# Editing a nanobody against a Nitrospira KH domain-containing protein

Target, a KH domain-containing protein from Nitrospira (possibly one domain of it): MEKIGDFVLGRVVKALPDRDSYLILVNGTQPFAVLPKQYADRPYRVKDTISAAVYRLGEMYPVLSQRCPHYIRRISESILRPVLADGEVRIRRVATGLRSPFVKIAVESEEGVDPVRLCVPYGQSYASYTRLLVSFVRYSTDLGRFIRNALAPAPVDRIRRIDVFREEQMARVLVPAECKGYFLGKGGMNVALASKLTSMAIELGTEP

Starting nanobody: EVQLVESGGGLVQAGGSLRLSCVASGIIVSLHLMAWYRQPPGNERDWVATIFLQFTDYADSVKGRFTVSRDNAKNTLYLQMNSLEPEDTATYYCWDQLNRIWGQGTLVTVSS

The site combined target strands carrying Phe7, Leu9 and Lys47 through Ser51 with helices bearing Ile75, Ser78 and Tyr129, and a loop around Arg42 and Tyr44. All three nanobody CDRs and part of its framework touched it. Numbering is sequential, with no antibody scheme.

Nothing was measured in a lab: every structure and outcome here was computed. All edits were to the nanobody.

## Phe55 to Ser, Arg100 to Gly

Computed against the starting design, this pair was negative for binding. Ser55 still touched target Phe7 and Leu9, but Gly100 gave up the arginine's salt bridge to target Asp48 and made no lasting contact. Either smaller side chain could have been responsible, and the starting design stayed as the current lead.

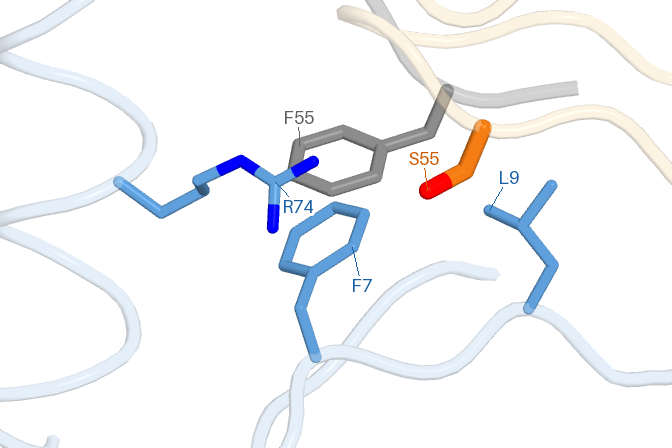
Phe55 to Ser near target Phe7, Leu9 and Arg74, with the old side chain gray, the new one orange and target residues blue. In every panel, a dashed line is a polar contact in that particular model; some don't hold up in repeat predictions, and the text doesn't count them.

## Gln54 to Glu, Gln97 to Asp

The model suggested this variant should bind less tightly than the current lead. Glu54 gained a hydrogen bond to target Ser78. Asp97 formed a salt bridge with target Arg42, but left target Tyr44 and sat near the like-charged target Asp48. Nanobody Ile28 and His32 also lost touch with target Tyr129. Repulsion and lost packing may have outweighed the new bonds.

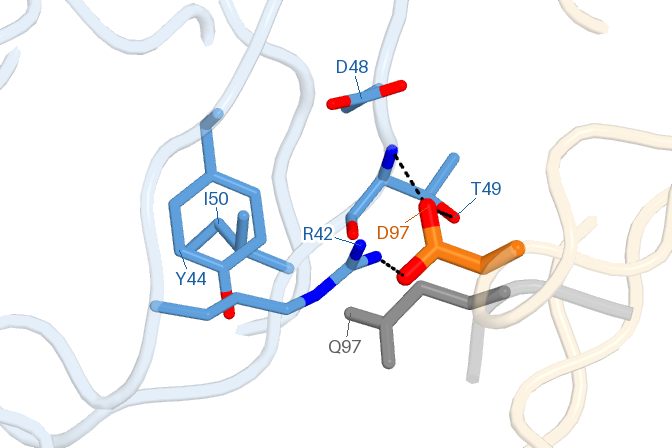
Gln97 to Asp, with target Arg42, Tyr44, Asp48 and Thr49.

## Phe52 to Tyr, Arg100 to Lys

Predicted affinity fell sharply relative to the current lead. Phe52 had rested against target Phe7, Ser51 and Ile75, a largely nonpolar patch where an extra hydroxyl might fit poorly. Lys100 preserved the arginine's charge. The complex could not be modelled reliably, so the cause stayed open.

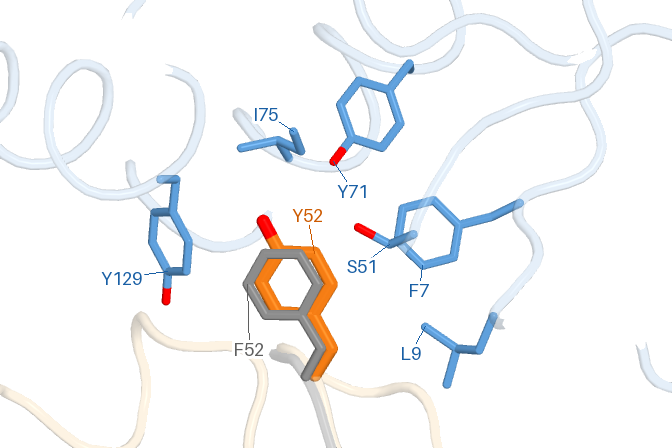
Phe52 to Tyr, with target Phe7, Ser51, Ile75 and Tyr129.

## Leu98 to Arg, Arg100 to Phe

These edits yielded a binder predicted to grip more firmly than the current lead. Arg98 gave up leucine's contact with target Tyr129 but hydrogen-bonded to the backbone of target Ala127 and Ser128, despite nearby target Arg131.

Phe100 lay against target Arg42 and Tyr44, shedding both the salt bridge to target Asp48 and the like-charge contact with target Arg45. An aromatic ring plausibly suited this arginine-rich loop better than another cation. Nanobody Asp57 also gained a salt bridge to target Arg11. Both edits were carried forward.

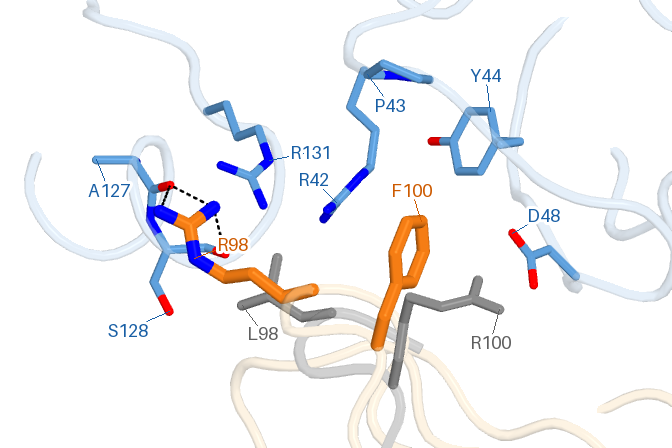
Leu98 to Arg and Arg100 to Phe, with target Arg42, Tyr44, Ala127, Ser128 and Arg131.

## Gln97 to Met, Arg98 to Asp

Computed against the current lead, this pair was strongly negative for binding, with no dependable placement. Methionine lacks the amide of Gln97, which had hydrogen-bonded to the backbone of target Thr49. Aspartate cannot donate arginine's bonds to the backbone of target Ala127 and Ser128. Either loss could have mattered.

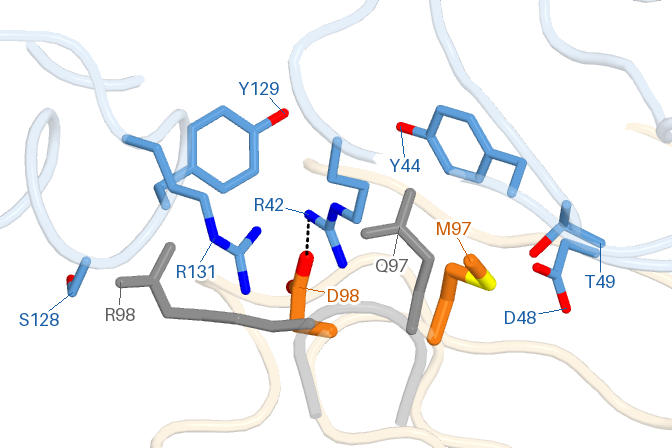
Gln97 to Met and Arg98 to Asp, with target Arg42, Thr49, Ser128 and Arg131.

## Phe52 to Gly, Phe55 to Pro

By prediction, this variant should bind far less tightly than the current lead. Both rings had covered target Phe7 and Leu9, with Phe52 also reaching target Ser51 and Ile75. No credible complex emerged. Removing both rings may have cost too much packing, or glycine and proline may have distorted CDR2.

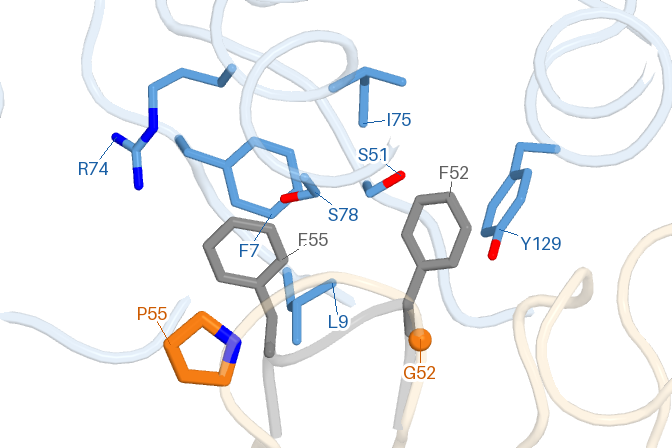
Phe52 to Gly and Phe55 to Pro, laid onto the earlier design's pose, with target Phe7, Leu9, Ser51 and Ile75.

## Leu31 to Lys, Gln54 to Glu

Predicted affinity increased over the current lead. Lys31 kept leucine's contact with target Tyr129, added one with target Ser128 and hydrogen-bonded to target Ser125, as a long chain with a polar tip can. Gln54 had only grazed target Arg81, whereas Glu54 hydrogen-bonded to target Ser78.

Both edits were kept. Glu54 had also appeared beside Asp97, so that earlier setback probably owed more to the aspartate.

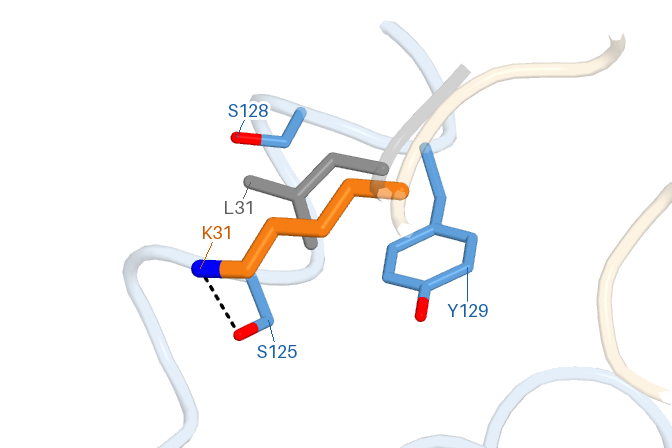
Leu31 to Lys, with target Ser125, Ser128 and Tyr129.

## Thr56 to Met, Phe100 to Asn

This pair yielded a binder predicted to grip far less firmly than the current lead. Position 56 only brushed target Leu9, before and after. Asn100 lost the ring's contacts with target Arg42 and Tyr44 and merely skimmed target Arg45, making it the likelier cause.

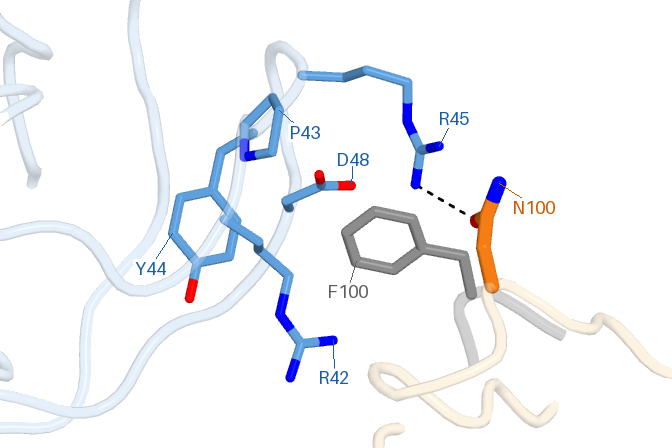
Phe100 to Asn, with target Arg42, Tyr44 and Arg45.

## His32 to Arg, Phe52 to Ala

Computed against the current lead, these edits were positive for binding. His32 had hardly reached target Ser128, while the longer Arg32 hydrogen-bonded to its side chain and backbone. Ala52 gave up target Phe7, Ser51 and Ile75, keeping only target Tyr129. Nanobody Lys31 moved off that tyrosine and hydrogen-bonded to target Ser78.

The ring at 52 was therefore dispensable here, though shrinking it was not shown to help by itself. This variant became the current lead.

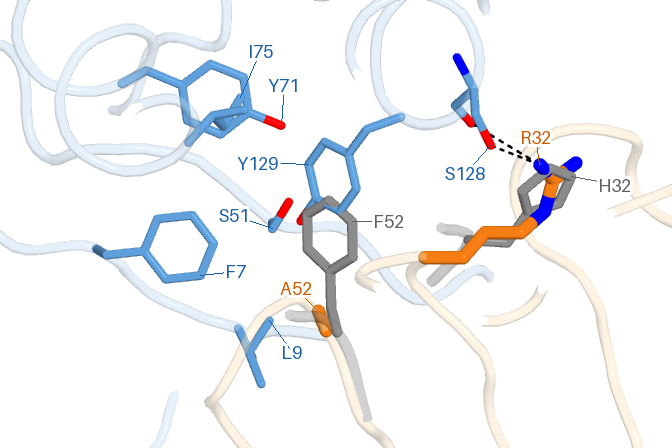
His32 to Arg and Phe52 to Ala, with target Phe7, Ile75, Ser128 and Tyr129.

## Ala35 to Trp, Leu53 to Phe

According to the model, this variant should bind far less tightly than the current lead. Ala35 had sat just within reach of target Thr49, and Leu53 had nestled among target Phe7, Ile75, Ser78 and Tyr129. Either larger side chain might have caused crowding, but the model settled on no arrangement that could show it.

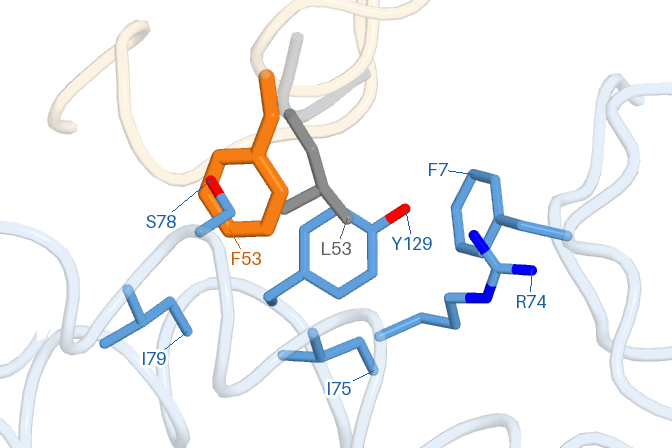
Leu53 to Phe, laid onto the earlier design's pose, with target Phe7, Ile75, Ser78 and Tyr129.

## Leu33 to Asp, Gln97 to Glu

Predicted affinity dropped far below that of the current lead, and the binding geometry was uncertain. Leu33 had covered target Thr49, Ile50 and Ser51, where burying a charge would probably be costly. Glu97 replaced the amide bonded to the backbone of target Thr49 with an acid, which nearby target Asp48 might repel.

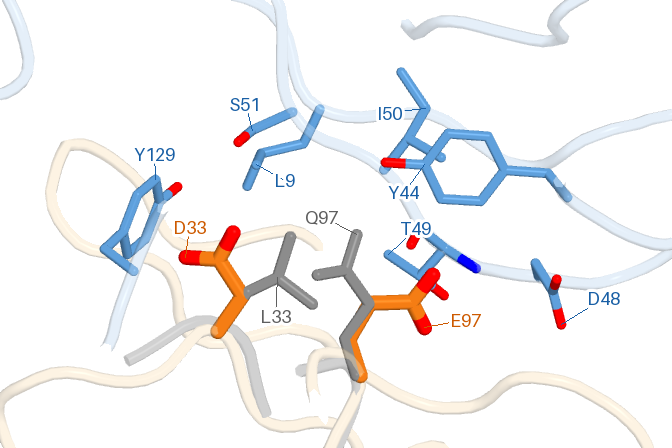
Leu33 to Asp and Gln97 to Glu, laid onto the earlier design's pose, with target Asp48, Thr49, Ile50 and Ser51.

## Leu53 to Tyr, Asp57 to Tyr

These edits yielded a binder predicted to grip much less firmly than the current lead. Tyrosine may have been too large for leucine's niche by target Phe7 and Ile75. It also removed the charge of Asp57, which had paired with target Arg11 while hydrogen-bonding to target Asn27. Without a trustworthy complex, neither explanation could be checked.

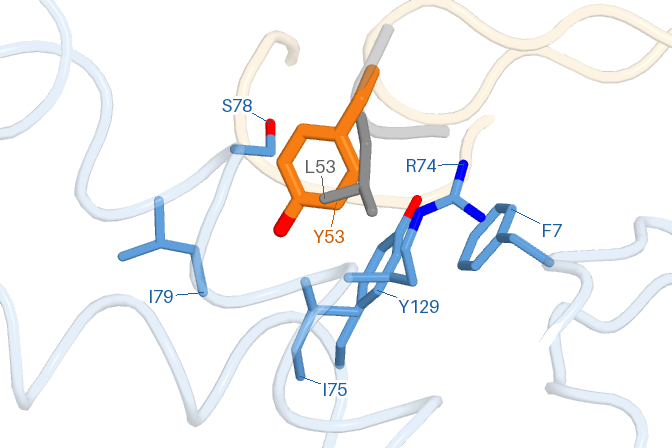
Leu53 to Tyr, with target Phe7, Ile75, Ser78 and Tyr129.

## Ile28 to Tyr, Arg32 to His

Computed against the current lead, this pair was negative for binding. Ile28 had grazed target Ser128, and Tyr28 found no steady partner. His32 still hydrogen-bonded to that serine's side chain but lost its backbone. Nanobody Lys31 also lost its bonds to target Ser78, suggesting that the neighboring CDR1 residues worked together.

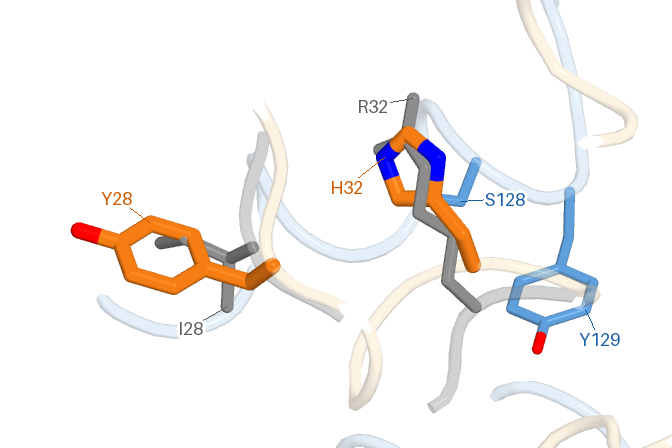
Ile28 to Tyr and Arg32 to His, with target Ser128 and Tyr129.

## Leu53 to Lys, Phe55 to Tyr

This variant, the model indicated, should bind much less tightly than the current lead. Lysine brought a charge to leucine's mostly hydrophobic niche, and tyrosine added a hydroxyl to the ring that had met target Phe7. The pose was unreliable, as with every replacement of Leu53, which hinted that both size and polarity mattered there.

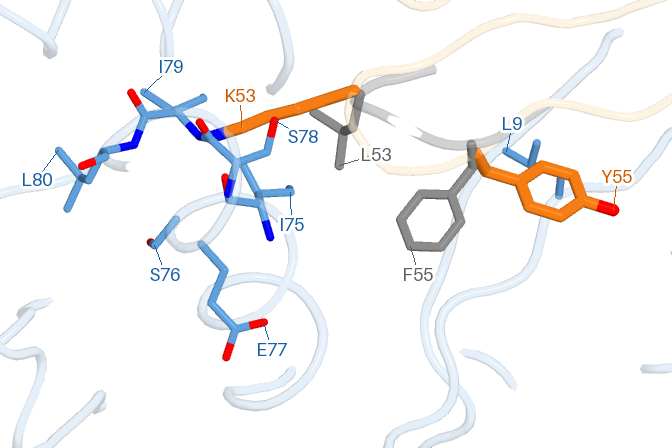
Leu53 to Lys and Phe55 to Tyr, laid onto the earlier design's pose, with target Leu9, Ile75 and Ser78.

## Leu33 to Thr, Glu54 to Tyr

Predicted affinity decreased steeply from the current lead, and the nanobody could not be placed with confidence. Threonine, shorter and more polar than leucine, probably covered target Thr49 through Ser51 less well. Tyrosine replaced a glutamate that by then had both a hydrogen bond to target Ser78 and a salt bridge to target Arg81.

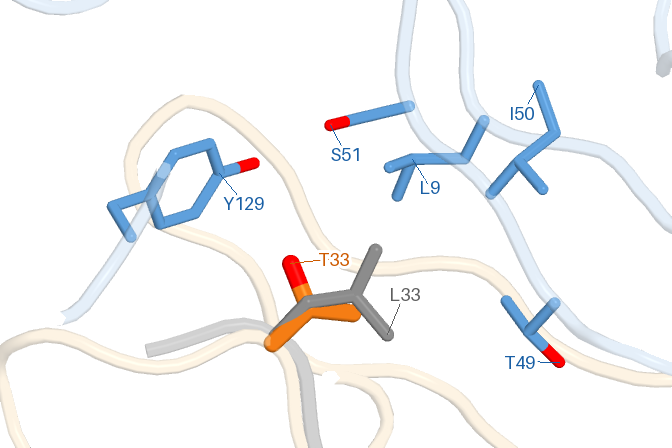
Leu33 to Thr, laid onto the earlier design's pose, with target Thr49, Ile50 and Ser51.

## Arg32 to His, Asp57 to Gly

This pair yielded a binder predicted to grip less firmly than the current lead. His32 touched target Ser128 without hydrogen-bonding, and nanobody Lys31 again lost its bonds to target Ser78. Gly57 forfeited the salt bridge to target Arg11 and the hydrogen bond to target Asn27. Losses at either position could have explained the decline.

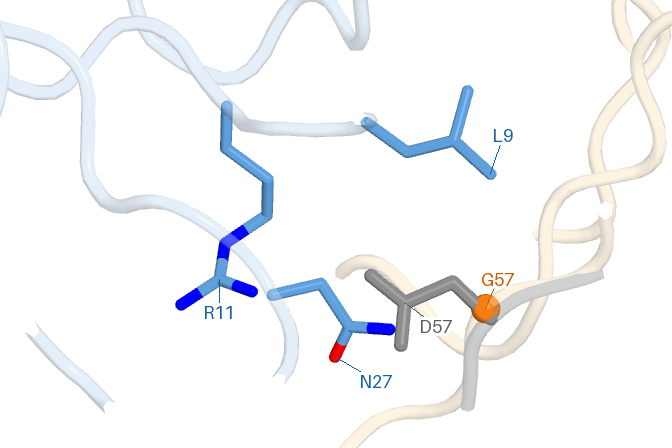
Asp57 to Gly, with target Leu9, Arg11 and Asn27.

## What this target wants

The best design came from the His32 to Arg, Phe52 to Ala variant and also carried Lys31, Glu54, Arg98 and Phe100. It was predicted to bind far better than the start, with a confidently modelled interface.

Final nanobody: EVQLVESGGGLVQAGGSLRLSCVASGIIVSKRLMAWYRQPPGNERDWVATIALEFTDYADSVKGRFTVSRDNAKNTLYLQMNSLEPEDTATYYCWDQRNFIWGQGTLVTVSS

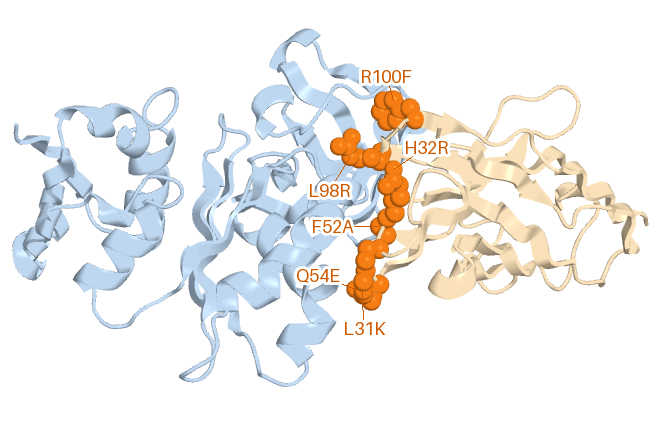
The final complex, with the target pale blue, the nanobody pale orange and side chains that differ from the start as orange spheres.

Edits always came in pairs, so single-position preferences are inferences. The predictions favored nonpolar contacts at the center: nanobody Leu33 over target Thr49 through Ser51, and Leu53 and Phe55 by target Phe7. They also favored an aromatic ring at 100 against target Arg42 and Tyr44, and a neutral amide at 97 for the backbone of target Thr49.

Around these, they favored long hydrogen-bond donors at 31, 32 and 98, reaching target Ser78, Ser128 and Ala127, and acids at 54 and 57 facing target Arg81 and Arg11. Alanine sufficed at 52. Unedited framework residues Tyr37 and Glu44 through Asp46 held target Lys47.

The predictions argued against aromatic or charged residues at 53, short polar ones at 33, acids at 97 or 98, and small side chains at 100.